# A nanobody at the helix and strand of an anti-sigma factor antagonist

A glutamine reaches out from a helix on our target, an anti-sigma factor antagonist from Pseudomonadaceae (possibly just one domain of it). Beside that helix runs a strand with backbone available for pairing. The binder is a nanobody, and every structure and outcome here is predicted, with no binding measured.

Target sequence: MSAQLIADKSVIRLQGEIDFANAKALQAQLSASVSQAGKQVRVDLSGVEHANSVGLSLLLSAARNAEAAGAQLVFSGLPQQLQSMAAVCGLEDWLAEHAATDSVQQQENP

Starting nanobody: QVQLVESGGGSVQPGESLRLSCQASGRISDLYSMAWYRQAPGKQRELVARITNDDVTVYGDSAWGRFTISRDNTRNTVYLQMTSLNVEDTAVYYCNGSRSPAEIPDSDDNYWGRGTQVTVSS

Numbering runs sequentially along each chain, without an antibody scheme.

That glutamine, the target's Gln29, starts out hydrogen-bonded to the binder's Tyr32 and Arg50. In the binder's second loop, CDR2, Thr57 and Tyr59 pair backbone to backbone with the target's Ala3, Leu5 and Ala7, and framework Asp61 continues the pairing. Every swap below is in the binder, and each mutant is built on and compared with the current lead, initially the starting design.

## CDR3 and the surroundings of Gln29

Ser107Asp puts a negative charge on a CDR3 residue with no stable target contact. The predicted hold is essentially unchanged. The aspartate finds no partner either, and the swap is not kept.

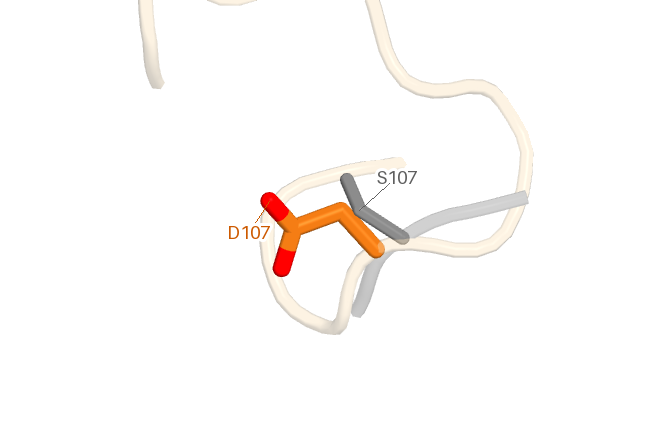
Ser107Asp, with no target residue near enough to draw; close-ups show old side chains in gray, new ones in orange and target residues in blue. Throughout, dashed lines are the polar contacts of just the one model drawn; the text follows the consensus of the predictions, so the two can differ.

Arg50Ser + Val58Trp replaces the arginine bonded to Gln29 and a valine nestled against the target's Leu5 and Gln29. The pair greatly weakens predicted binding, and no reliable pose emerges. Serine may be too short to reach, tryptophan too bulky to fit, or both.

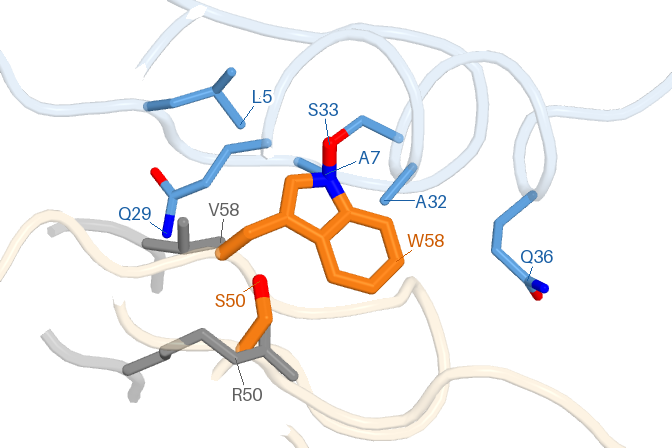
Arg50Ser + Val58Trp, with target residues including Leu5, Ala7, Gln29 and Ala32.

Arg50Lys changes only that Gln29 partner and keeps its positive charge. The modelled hold is far looser, again without a trustworthy pose. Charge alone seems insufficient: arginine's reach and flat fan of hydrogen-bond donors probably matter. The starting design stays in the lead.

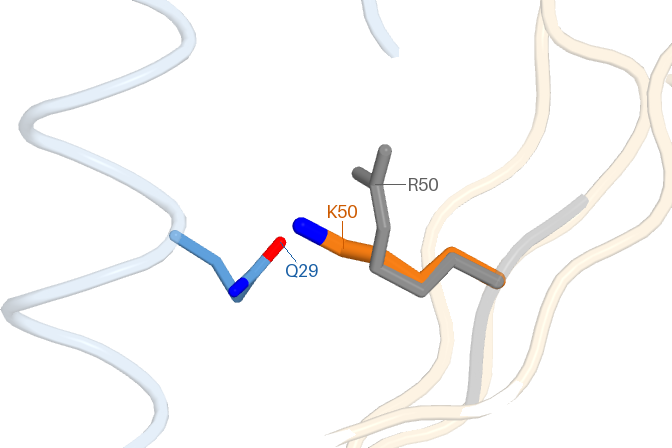
Arg50Lys laid onto the earlier design's pose, beside the target's Gln29.

Asn53Pro + Ser100Asn alters a CDR2 residue and a CDR3 residue, neither in steady contact with the target. Together they favor predicted binding, and this mutant becomes the current lead. Neither newcomer forms a stable contact, but the binder's Val56 now leans on Gln29, while Tyr32 loses its bond there and Thr52 leaves the target's Ala25. Loop shape may explain the gain, though neither swap can be credited alone.

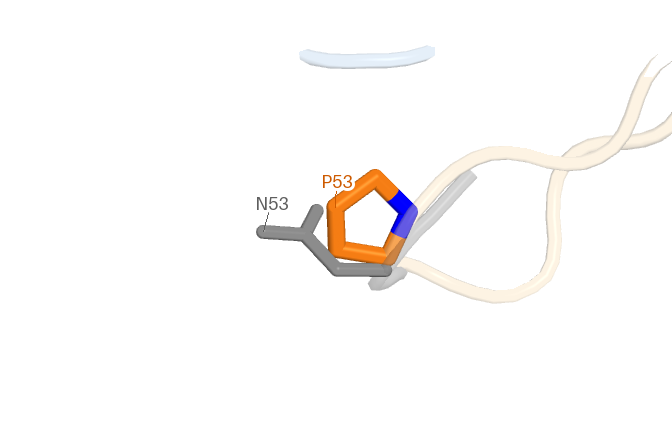
The Asn53Pro swap, with no target residue close enough to show.

Ile104Tyr enlarges a CDR3 residue that grazes the target's Gln36. Computed binding holds steady, so isoleucine stays. The tyrosine rests against the target's Ala32 and Gln36 and hydrogen-bonds to the Ala32 backbone, a reminder that extra contacts need not bring a gain.

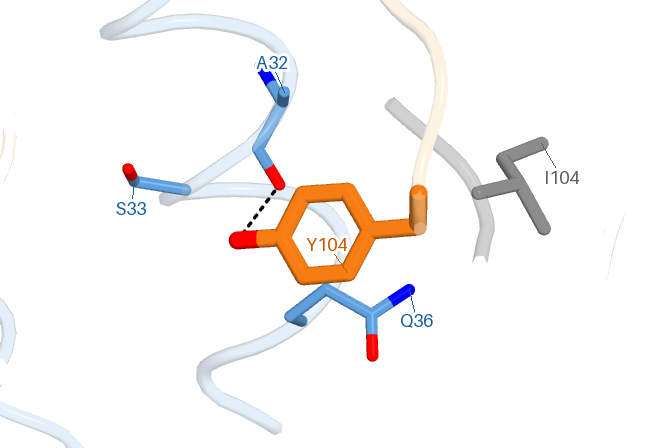
Ile104Tyr beside the target's Ala32, Ser33 and Gln36.

Pro101Lys replaces a CDR3 proline that brushes the target's Ala28, Gln29 and Ala32. The predicted hold loosens sharply, and the swap is dropped. Lysine makes no lasting contact, and Arg50 loses its bond to Gln29. Proline's rigid ring may keep the loop in a shape that supports that bond.

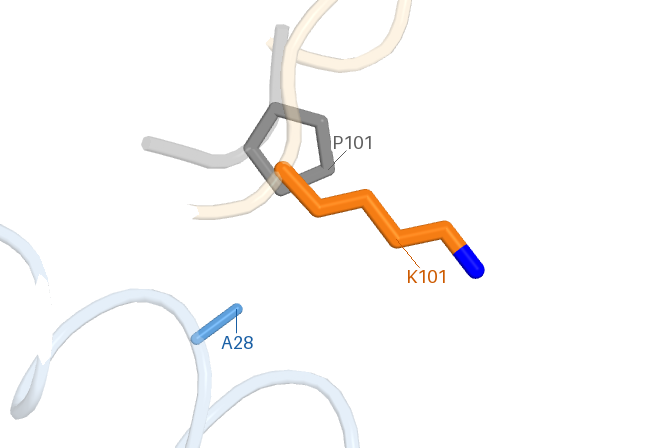
Pro101Lys near the target's Ala28.

## CDR2 against the helix

Thr52Val trades a hydroxyl for a methyl group on a residue lying against Gln29. It greatly strengthens predicted binding and joins Pro53 and Asn100 in the current lead.

Valine still lies against Gln29, plausibly suiting the hydrocarbon part of that side chain better, and its neighbors shift. The binder's Asp54 moves from Ala25 to the target's Ala21 and Asn22, Val56 leaves Gln29, and Asp55 gains a backbone hydrogen bond with the target's Ala3. That longer strand pairing may contribute to the gain.

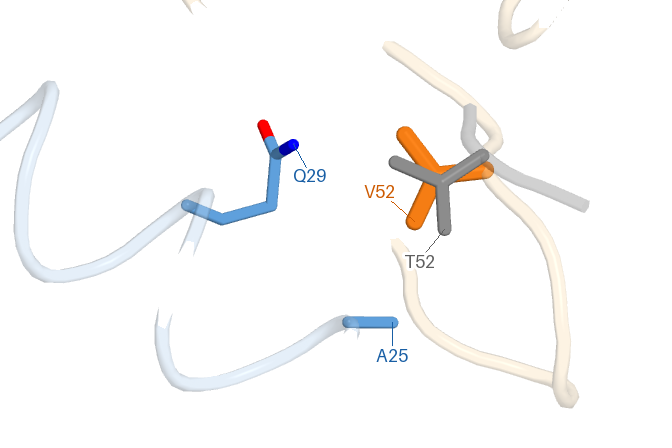
Thr52Val with the target's Ala25 and Gln29.

## The rim: CDR1 and CDR3

Ile104Tyr returns on this lead, where the isoleucine has no steady contact. The modelled hold is neither tighter nor looser. This time tyrosine also fails to settle on the target, and it is not kept.

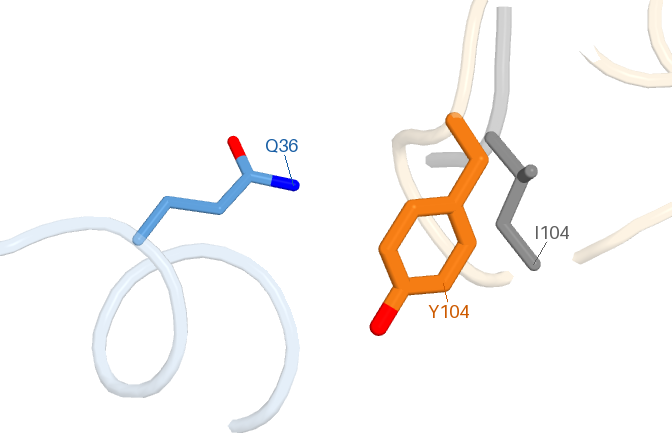
Ile104Tyr near the target's Gln36.

Asp30Ser removes a charge from a CDR1 residue without a stable target partner. The swap is predicted to be about neutral. Serine likewise stays clear of the interface, and the lead keeps its aspartate.

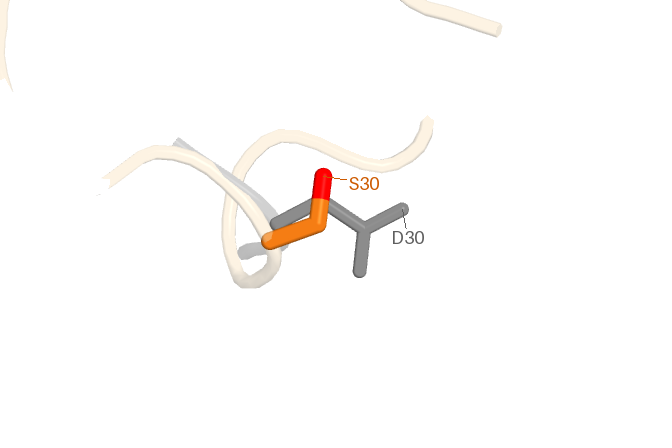
Asp30Ser, with no target residue within drawing distance.

Ala102Asp adds a charge at a CDR3 position that makes no regular contact. Predicted binding stays about level, and the lead stands. The aspartate skims the target's Ala32, while a hydrogen bond that the lead makes from the Pro101 backbone to Gln29 disappears, apparently at little cost.

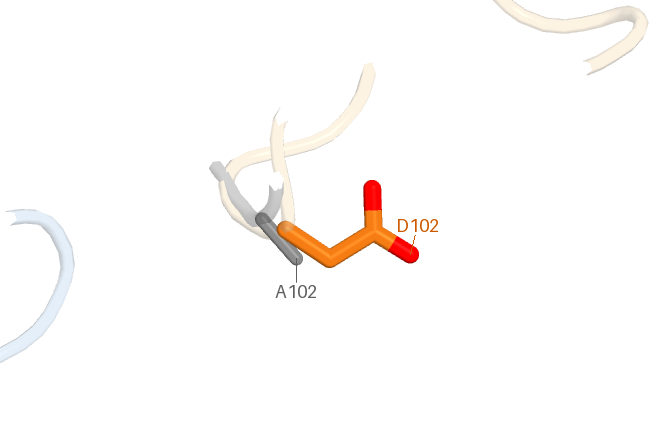
Ala102Asp, with no target residue nearby to show.

## The CDR2 turn and its neighbors

Asp54Met + Glu103Ile replaces the aspartate resting on Ala21 and Asn22, along with a CDR3 glutamate that lightly touches Ala32 and Gln36. The computed hold loosens greatly, and both swaps are discarded.

Methionine keeps the aspartate's contacts and adds a backbone-mediated hydrogen bond with the target's Ser2, while isoleucine only grazes Gln29 and Gln36. Both the Asp55–Ala3 and Pro101–Gln29 bonds vanish. The shorter strand pairing may be costly, but the swaps' effects cannot be separated.

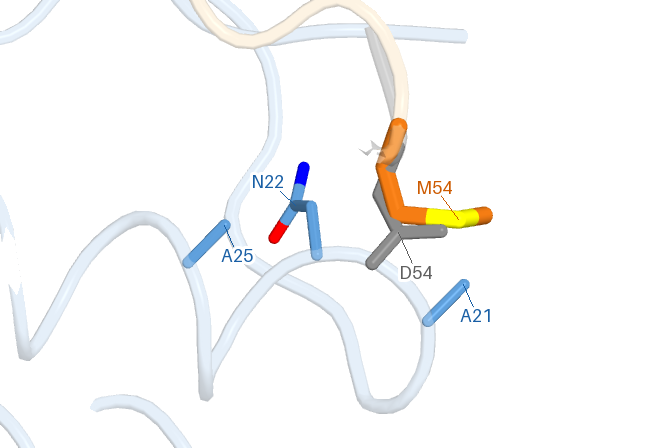
Asp54Met beside the target's Ala21, Asn22 and Ala25.

Asp54Phe + Tyr59Phe changes the same aspartate and strips the hydroxyl from the tyrosine whose backbone pairs with Leu5 and Ala7. Predicted binding is far weaker, with no dependable pose to inspect. Phenylalanine at 59 could in principle keep those backbone bonds, which casts suspicion on position 54 without settling the matter.

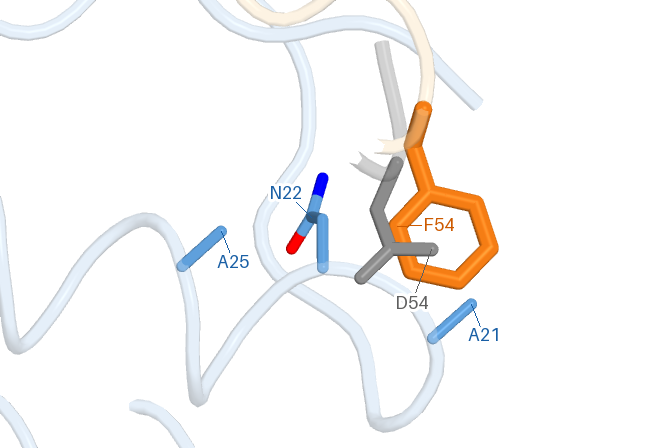
Asp54Phe laid onto the earlier design's pose, with the target's Ala21, Asn22 and Ala25.

Pro53Arg replaces a proline that now just brushes the target's Ala25. The modelled hold is plainly looser, so proline stays. Arginine brushes Ala25 too, leaving the contacts uninformative; the turn may miss proline's stiffness.

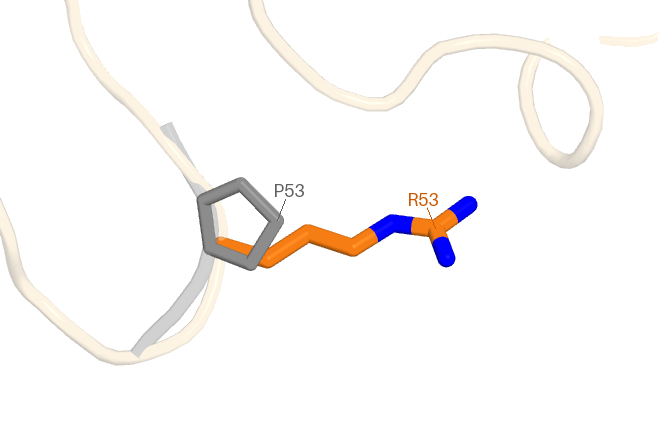
Pro53Arg, with no target residue close enough to appear.

Asp54Ile changes the residue on Ala21 and Asn22 by itself. It strongly disfavors predicted binding, yields no convincing pose and is set aside. Aspartate often stabilizes tight turns, whereas branched, greasy isoleucine suits them poorly. A need for something small and polar would also fit the methionine and phenylalanine mutants.

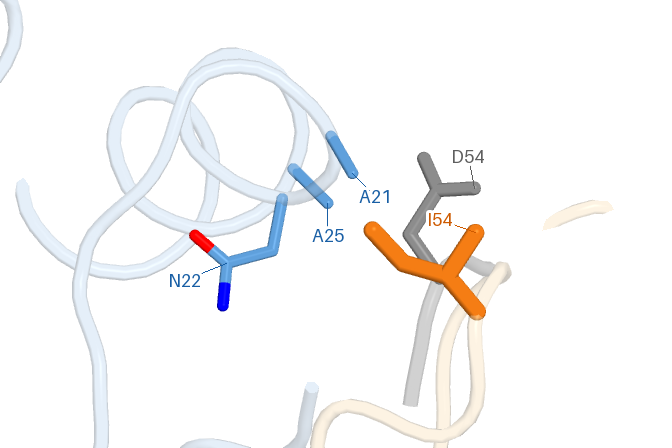
Asp54Ile laid onto the earlier design's pose, near the target's Ala21, Asn22 and Ala25.

## From the rim back to CDR2

Asp30Ser + Ile104Tyr combines swaps at two positions lacking steady target contact. Computed binding holds steady, and neither is carried forward. Serine remains uninvolved, tyrosine skims Ala32, and the Pro101 bond to Gln29 again goes without an evident penalty.

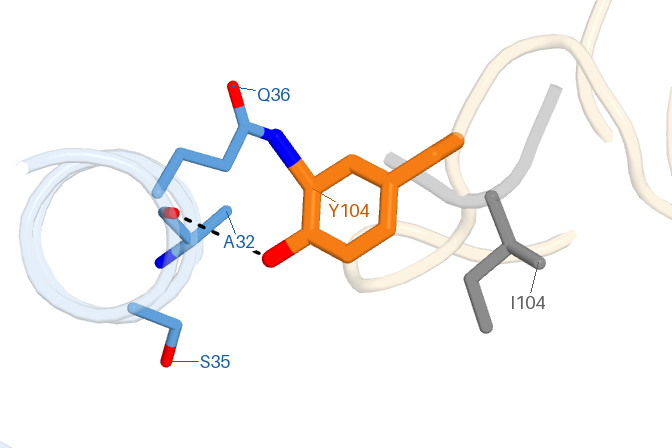
Ile104Tyr with the target's Ala32, Ser35 and Gln36.

Pro53Asp puts a negative charge in place of the proline brushing Ala25. The predicted hold loosens severely, and the lead is retained. Aspartate has no stable contact, and the Pro101–Gln29 bond is lost, though other mutants tolerate that loss. Since either charge does worse here, proline's constraint on the backbone is a plausible common explanation.

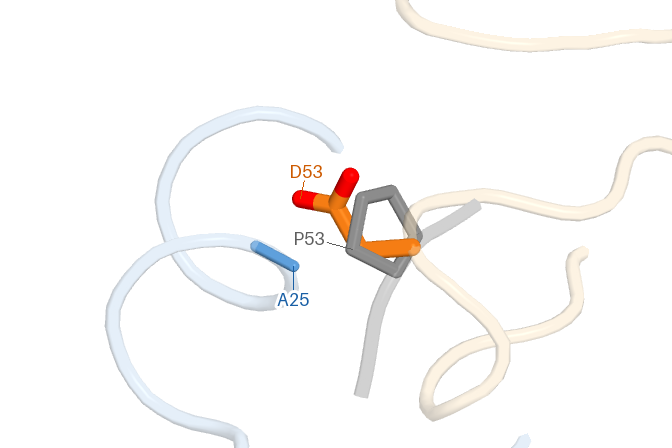
Pro53Asp near the target's Ala25.

Asp54Tyr + Val58Ile enlarges both the aspartate on Ala21 and Asn22 and the valine on Leu5 and Gln29. The pair greatly weakens modelled binding and is not kept. Both new residues preserve those contacts, and tyrosine adds a backbone-mediated bond with Ser2. However, Asp55 loses its bond to Ala3 and Val56 lifts off Ala25. The echo of the methionine mutant suggests a displaced turn, although Ile58 may share responsibility.

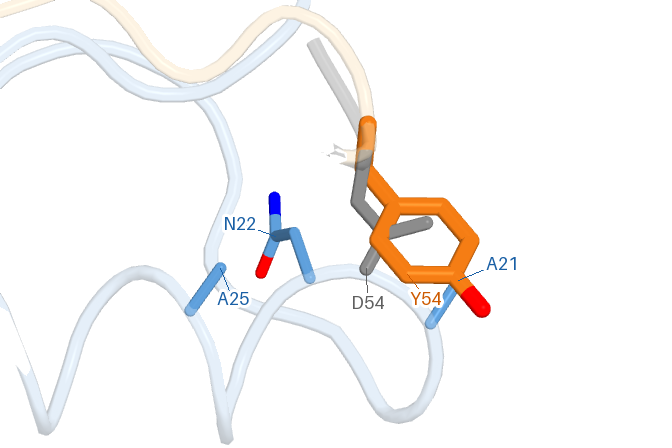
Asp54Tyr beside the target's Ala21, Asn22 and Ala25.

## What this target wants from a binder

The best design overall carries Thr52Val + Asn53Pro + Ser100Asn. It is predicted to bind far better than the starting nanobody, with a confidently modelled interface.

Final nanobody: QVQLVESGGGSVQPGESLRLSCQASGRISDLYSMAWYRQAPGKQRELVARIVPDDVTVYGDSAWGRFTISRDNTRNTVYLQMTSLNVEDTAVYYCNGSRNPAEIPDSDDNYWGRGTQVTVSS

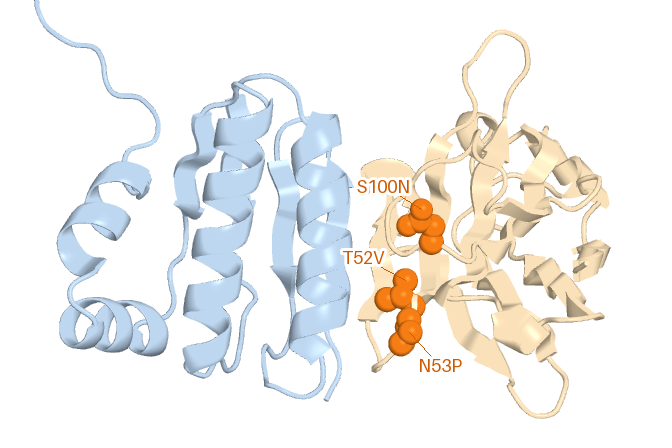
The whole final complex, with the target in pale blue, the binder in pale orange and side chains that differ from the start as orange spheres.

The predictions favor a binder that pairs with the target's strand while covering the adjacent helix. The backbones of binder Asp55, Thr57, Tyr59 and Asp61 supply the pairing along Ala3, Leu5 and Ala7. Asp61 also forms a salt bridge with the target's Arg13, despite sitting near the like-charged Asp8, and the binder's Trp64 covers Gln4, Ile6 and Gln15. Neither of those side chains was varied.

Around Gln29, the predictions favor arginine at binder position 50 for hydrogen bonding and compact, nonpolar valine at 52. Val58 completes the packing, and larger residues there appear only in poorly faring double mutants. Val56 covers the target's Ala25 and Leu26. Prolines at 53 and 101 probably hold the loops in shape, and aspartate at 54 outperforms every mutant that replaces it.

The swaps predicted to be worth avoiding are lysine at 50 or 101, charged residues at 53, and large hydrophobic side chains at 54. Positions 30, 102, 104 and 107 tolerate the swaps tried but offer no clear computed gain.